Antibody variants against the EH domain of END3

The surface this antibody Fv covers is part oily and part acidic. A helix presents a phenylalanine, and the loops nearby mix aliphatic side chains with aspartates and glutamate. It belongs to the EH domain of END3, an actin cytoskeleton-regulatory complex protein from Eremothecium gossypii. Every structure and outcome here is predicted, and none is measured.

Target sequence: EIKKYWQIFSGLSPSDNKVTHDQVAPILHNSKLEAGVLGKIWFLSDIDGDGNLDFEEFVICMRLIFDMVNQNITAVPDELPDWLVPGSKVE

Starting antibody: VH: EVQLVQSGAEVKKPGSSVKVSCKASGYTFTSRYMHWVRQAPGQGLEWIGEIDPSSGDTKYNQKFKDRATLTVDKSTSTAYMELSSLRSEDTAVYYCARQIGRVPNGALGVWGQGTLVTVSS VL: DIQMTQSPSSVSASVGDRVTITCKASQSISDNDAWYQQKPGKSPKLLIYKASILKSGVPSRFSDSGSGTDFTLTISSLQPEDFATYFCQQTYSLPLTFGGGTKVEIK

Folding the sequences together gives this model.
């Protein structure tokens, strides 16, 4: 699963190991999720609030999209559970 | 499950100080900024300041900078707001509120029940 | 400081009405608005933030639109539990600032 996400991430041509919203936008739109839902997913994924996603944040974004699309969850939570937050992002 | 429980109402004389506590539970206390907001009777909301519980770093509304002090006790997961040199116009309900998100300047997702501070002679 | 000018100060409405509340920032705040509902004797409750994100448990009849300086909270079909005071807020820069509030009352 991580190898698959890495291939997708690398294919978006990241700069300084980060991808922009514009680079991820086609994936977001192809999910067919409502715009408000996508905005919430992005907000949760951008843990450091810099407007771009590093690979760890990108993986969170992809997992949330996948779980919503496959109806593994019925709503995006307001906050990430602690176990989903990468250790590098815990201060 | 996330809860902020504040200390009880206080009646104070002008010139004194008040210290309001805010005990957090249901989340990692140091993971989110804590904010303090007040509301005078029949009035709107006024931001006092914020504190990063992990570092103790604070930012204040300039209006309160000389009189307000925000602190935390990590061991009890409790935030404190102290306001000195009280005046009658400081009569208000004081709220602690935890922001959404880990980055500063987030919306205030969880609020304490409020603490009424009445300043009268 | 960024001033948030909220209007109207009060709205008299009936159940089922569409209610709109506007908030204007004195400078661009991008999408960094938030809206709160407050009932008498209670703490404010976050409804919507970042110009579109609905907090969990908030009914879909509440919506937020705008960017830059002009933001609108809409209640598409007012329900009895929606009679309350509403506040906008900017979260773009310190000090955080709120609008003056809009009281939504039964007609």
């Amino acid at each position: 699963e991580i190898k698959k996400y890495w291939q997708i991430f690398s294919g978006l041509s990241p700069s300084d190991n980060k991808v922009t919203h514009d680079q991820v936008a086609p994936i977001l739109h192809n999910s067919k999720l409502e715009a408000g839902v996508l905005g919430k997913i992005w907000f949760l994924s951008d843990i450091d609030g810099d407007g771009n996603l590093d690979f760890e944040e990108f993986v969170i974004c992809m997992r949330l999209i996948f779980d919503m699309v496959n109806q593994n969850i019925t709503a995006v939570p307001d906050e990430l559970p602690d176990w989903l937050v990468p250790g590098s992002k815990v201060e | 499950e996330v809860q902020l429980v504040q200390s009880g109402a206080e009646v104070k004389k002008p010139g004194s100080s008040v210290k309001v506590s805010c005990k957090a539970s249901g989340y990692t206390f140091t993971s989110r900024y804590m904010h303090w907001v007040r509301q005078a009777p029949g009035q709107g909301l006024e931001w006092i300041g914020e504190i990063d519980p992990s570092s103790g770093d604070t930012k204040y509304n300039q209006k309160f900078k000389d009189r307000a002090t925000l602190t935390v006790d990590k061991s009890t997961s409790t935030a404190y707001m102290e306001l000195s040199s009280l005046r009658s116009e400081d009569t208000a309900v004081y709220y602690c509120a935890r922001q959404i998100g880990r980055v500063p300047n987030g919306a205030l997702g969880v609020w304490g029940q409020g603490t009424l501070v009445t300043v009268s002679s | 400081d960024i001033q948030m000018t909220q209007s109207p100060s009060s709205v008299s409405a009936s159940v089922g009405d569409r209610v709109t509340i506007t908030c204007k920032a004195s400078q661009s705040i991008s999408d960094n608005d938030a809206w709160y509902q407050q009932k008498p004797g209670k703490s404010p409750k976050l409804l919507i933030y970042k110009a579109s994100i609905l907090k969990s448990g908030v009914p879909s009849r509440f919506s937020d639109s705008g960017s830059g300086t002009d933001f609108t909270l809409t209640i598409s079909s007012l329900q009895p539990e929606d009679f309350a005071t509403y506040f906008c807020q900017q979260t773009y820069s310190l000090p955080l600032t709120f609008g003056g509030g809009t009281k939504v009352e039964i007609k």

Antibody residues carry H: or L: for the heavy or light chain, numbered sequentially along each, and target residues have no prefix. At the start, H:I100, L:Y49, L:K50 and L:I53 gather around F43. H:R32 and H:R98 form salt bridges with E79, H:R102 with D82, and L:K55 with D78. Each trial mutates the baseline, the best design so far, and is compared with it.

Trial 1 makes H:I100Y/H:R102V/L:S56K, and predicted binding is much weaker. The original residues reach across the site: H:I100 lies against F43, H:R102 meets D82 and V85, and L:S56 hydrogen-bonds to K40 and D78. The variant cannot be placed reliably on the target, so its contacts are unknown, and no single mutation can be blamed.

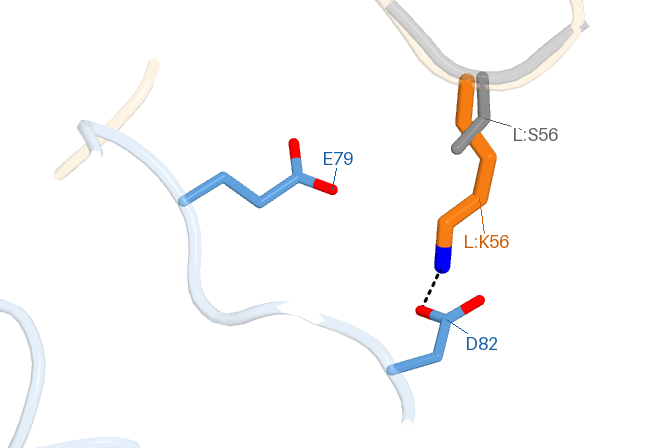
L:S56K near E79 and D82, with the old binder laid onto the new pose; the old side chain is gray, the new one orange and target residues blue. The close-ups each come from a single predicted structure, whose polar contacts are dashed; the text follows the consensus of the predictions, so the two can differ.

Trial 2, H:S31F in CDR-H1, leaves computed binding about the same. The serine has no lasting contact, whereas phenylalanine rests on D82 and V90. Elsewhere, H:I100 shifts from F43 to D78 and E79, and H:R102 loses its salt bridge to D82. Gains and losses may cancel, and the baseline stays.

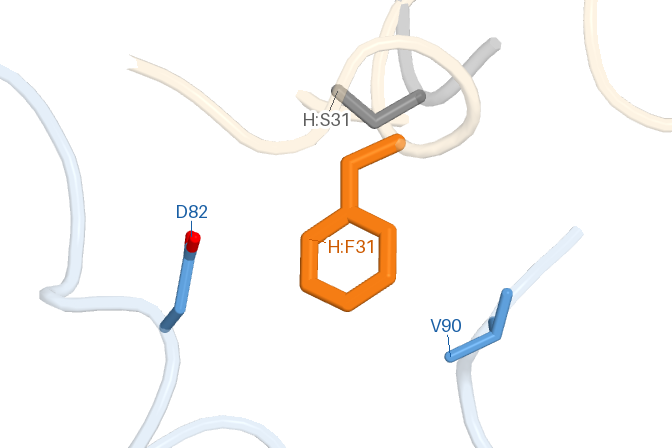
H:S31F with target residues D82 and V90.

In trial 3, H:S31F/H:R102Y/L:D33L, predicted affinity increases. H:F31 again covers D82 and V90. In CDR-H3, H:Y102 gives up the arginine's salt bridge but lies across I47, V85 and V90, a nonpolar patch that plausibly suits an aromatic ring. Position L:33, in CDR-L1, has no steady target contact before or after, so any effect there is probably indirect. The credit cannot be divided, and all three mutations enter the baseline.

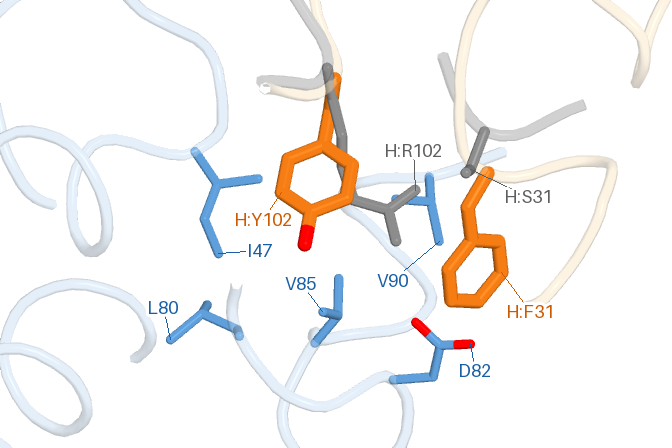
H:R102Y and H:S31F with I47, L80, D82, V85 and V90.

Trial 4, H:F31T/H:Q99P/H:V103G, comes out behind in the prediction. Threonine keeps V90 but lets go of D82, and glycine loses the valine's contact with D48. Proline only grazes E79, as glutamine does. H:Y102 also slips off V90, and the L:K55 salt bridge opens. Lost packing or a CDR-H3 backbone altered by proline and glycine could be responsible, and the set is dropped.

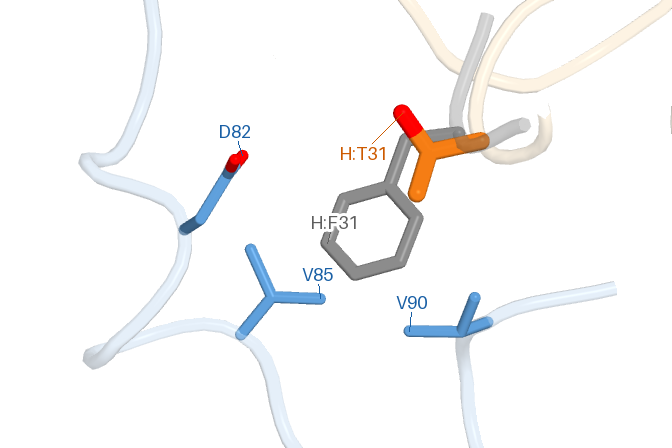
H:F31T with D82, V85 and V90.

Trial 5 introduces L:Y49R, which is predicted to be severely damaging. This framework tyrosine sits against F43, and with arginine in its place no dependable complex emerges. A likely reason is that a flexible, charged side chain fits poorly into the cluster around the target's ring. The tyrosine stays.

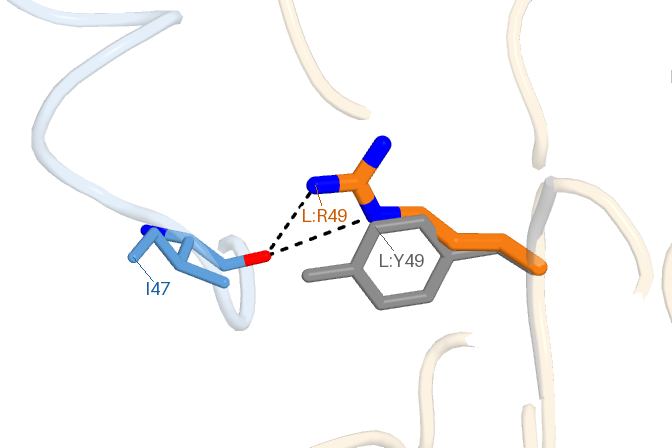
L:Y49R near I47, with the old binder laid onto the new pose.

With H:F31S/H:Y102R/L:K55L in trial 6, computed binding goes down. Serine only brushes D82, and arginine regains its salt bridge there at the expense of the tyrosine's contacts with I47, V85 and V90. L:L55 touches D78 without pairing with its charge. The result suggests that the two rings are worth more than the restored bridge, although the light-chain mutation may share the blame. None of the three is kept.

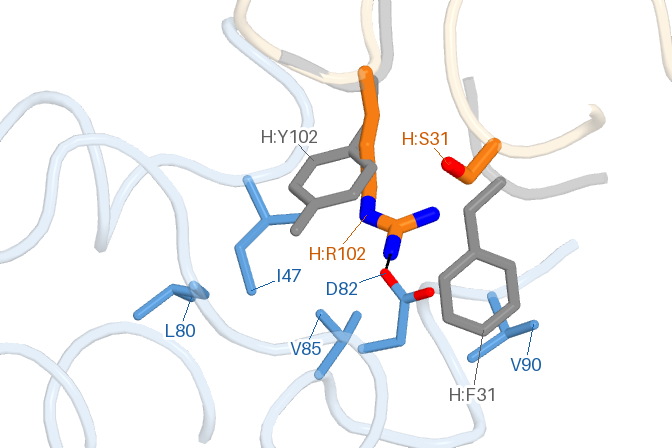
H:Y102R and H:F31S with I47, L80, D82, V85 and V90.

Trial 7 makes H:Y102G alone, and predicted affinity decreases sharply. Glycine has no side chain to lay over I47, V85 and V90, and the model finds no convincing way to seat the antibody. The tyrosine appears to be an anchor, though added loop flexibility could also contribute. It remains in the baseline.

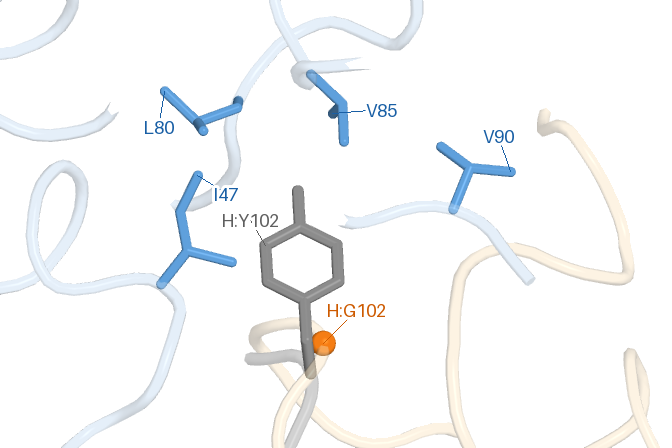
H:Y102G with I47, L80, V85 and V90.

Trial 8, H:V103K, is predicted to be tolerated, with no real gain. Valine leans on D48, while lysine merely skims I47, D48 and G49 and forms no salt bridge. New hydrogen bonds to the target backbone appear elsewhere, but H:D52 approaches the like-charged E91 and L:K55 loses its bridge. A positive charge near an acid does not guarantee a pair, and the valine is retained.

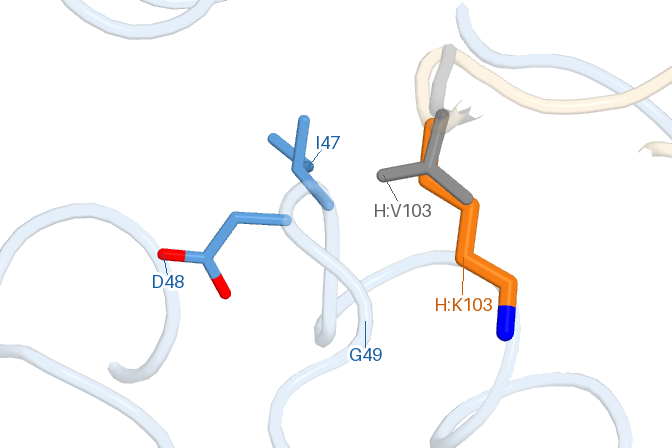
H:V103K with I47, D48 and G49.

In trial 9, L:K55R in CDR-L2, predicted binding is essentially unchanged. The lysine's salt bridge with D78 gives way to simple packing by arginine against the same residue. This suggests that the bridge adds little, or that packing makes up for it. The baseline keeps lysine.

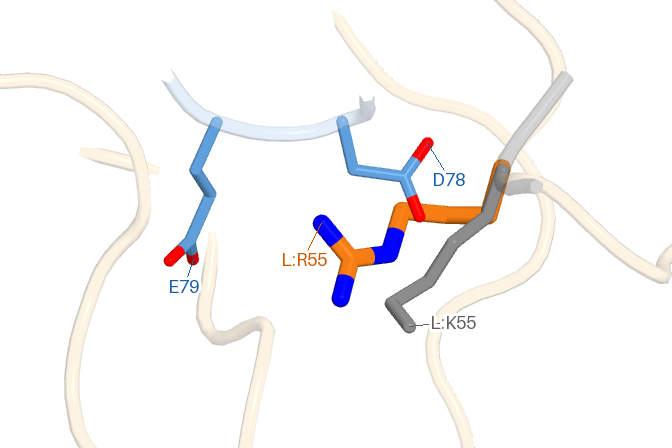
L:K55R with D78 and E79.

Trial 10, H:F31T/H:Q99V/H:V103T, comes out level in the prediction and is not carried forward. H:T31 touches V90 while H:Y102 leaves it, H:V99 grazes E79, and H:T103, shaped much like valine, preserves the D48 contact. H:I100 adds contacts with D78 and E79. Since trial 4 shares H:F31T, its loss more likely comes from the proline, the glycine or both.

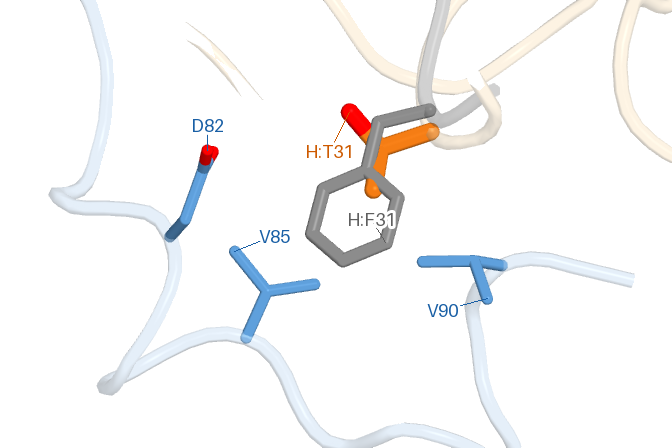
H:F31T beside D82, V85 and V90.

Trial 11 brings H:G109H to CDR-H3, and computed binding goes up slightly. Where glycine makes no steady contact, histidine reaches D78 and E79 and hydrogen-bonds to the latter. A polar ring that can donate hydrogen bonds seems well matched to this acidic loop. The salt bridge from L:K55 to D78 is lost, which may limit the benefit. The mutation joins the baseline.

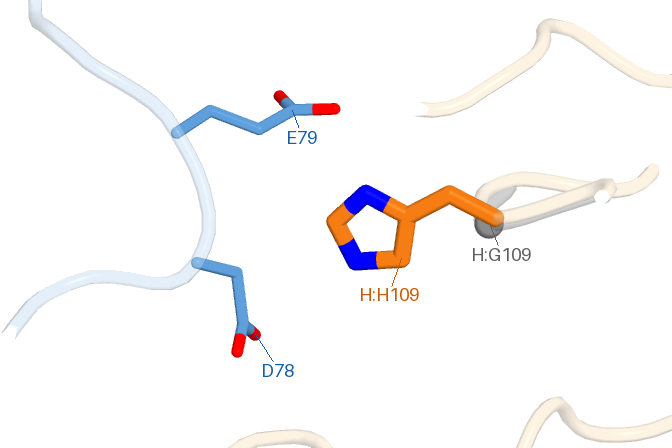
H:G109H with D78 and E79.

Trial 12 makes H:F31S, and predicted binding is weaker. The ring's packing against D82 and V90 shrinks to a faint touch on D82, and salt bridges gained by H:R32 and L:K55 apparently do not compensate. This isolates a benefit of phenylalanine, which stays. The same two residues tie in trial 2, so the benefit seems to depend on context, perhaps on H:Y102 sharing V90.

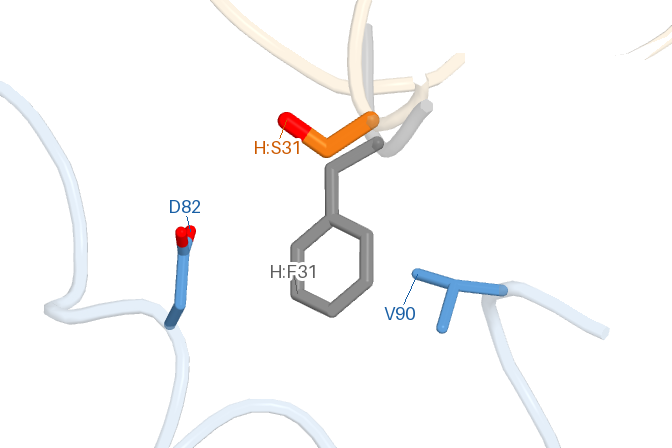
H:F31S with D82 and V90.

Trial 13, L:Y49W, leaves predicted affinity about where it is. Tryptophan maintains the contact with F43 and extends to D78. Set beside the arginine in trial 5, this suggests that an aromatic face matters here and that a larger one adds little. The baseline keeps tyrosine.

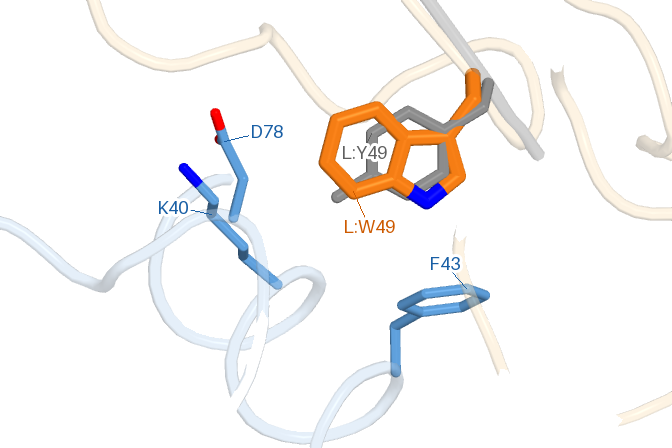
L:Y49W with K40, F43 and D78.

In trial 14, H:R98K at the base of CDR-H3, predicted binding is stronger. Both residues form a salt bridge with E79, so that contact alone does not explain the gain. Around it, H:R32 adds a bridge to D82 while losing some packing on E79, H:H109 moves its hydrogen bond from E79 to D78, and L:L54 gains a backbone hydrogen bond with K40. The smaller cation may let its neighbours settle more favorably. This variant becomes the baseline.

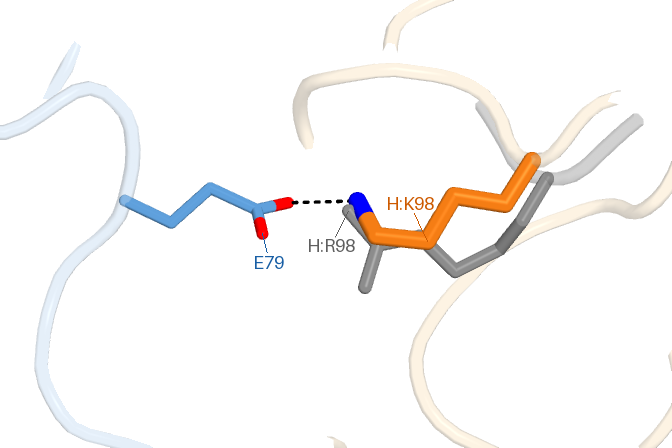
H:R98K with E79.

Trial 15 makes L:S56Y in CDR-L2, and computed binding holds steady. Tyrosine gives up the serine's side-chain hydrogen bonds to K40 and D78, retains the backbone bond with D78 and rests against A75. H:F31 also reaches V85. New packing seems to offset the lost polar contacts, and the serine stays.

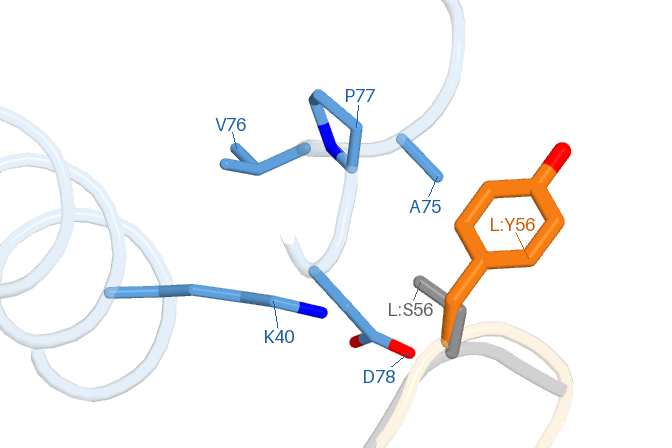
L:S56Y with K40, A75, V76, P77 and D78.

The best design overall is the one from trial 14, carrying H:S31F/H:R98K/H:R102Y/H:G109H/L:D33L. It comes out far ahead of the start in the prediction, and its interface is modelled with moderate confidence.

Final antibody: VH: EVQLVQSGAEVKKPGSSVKVSCKASGYTFTFRYMHWVRQAPGQGLEWIGEIDPSSGDTKYNQKFKDRATLTVDKSTSTAYMELSSLRSEDTAVYYCAKQIGYVPNGALHVWGQGTLVTVSS VL: DIQMTQSPSSVSASVGDRVTITCKASQSISDNLAWYQQKPGKSPKLLIYKASILKSGVPSRFSDSGSGTDFTLTISSLQPEDFATYFCQQTYSLPLTFGGGTKVEIK

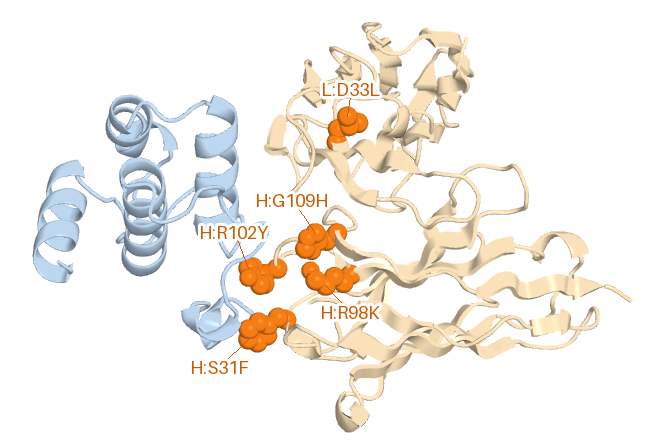
The whole final complex, with the target pale blue, the binder pale orange and side chains that differ from the start as orange spheres.

The predictions favor a binder that covers this target's two nonpolar patches with rings. On I47, V85 and V90, that means tyrosine at H:102, supported by phenylalanine at H:31, although threonine there is tolerated in one combination. At F43, it means tyrosine or tryptophan at L:49, alongside H:I100, L:K50 and L:I53.

For the acidic stretch of D78, E79 and D82, the predictions favor well-placed cations and hydrogen-bond donors: lysine over arginine at H:98 and, slightly, histidine over glycine at H:109, with H:R32 and H:T28 supplying further contacts. H:103, L:55 and L:56 each accept some substitution without gain. The changes to avoid are glycine at H:102, arginine at L:49 and a return to serine at H:31 once H:Y102 is present. Less certainly, the predictions also argue against pairing proline at H:99 with glycine at H:103.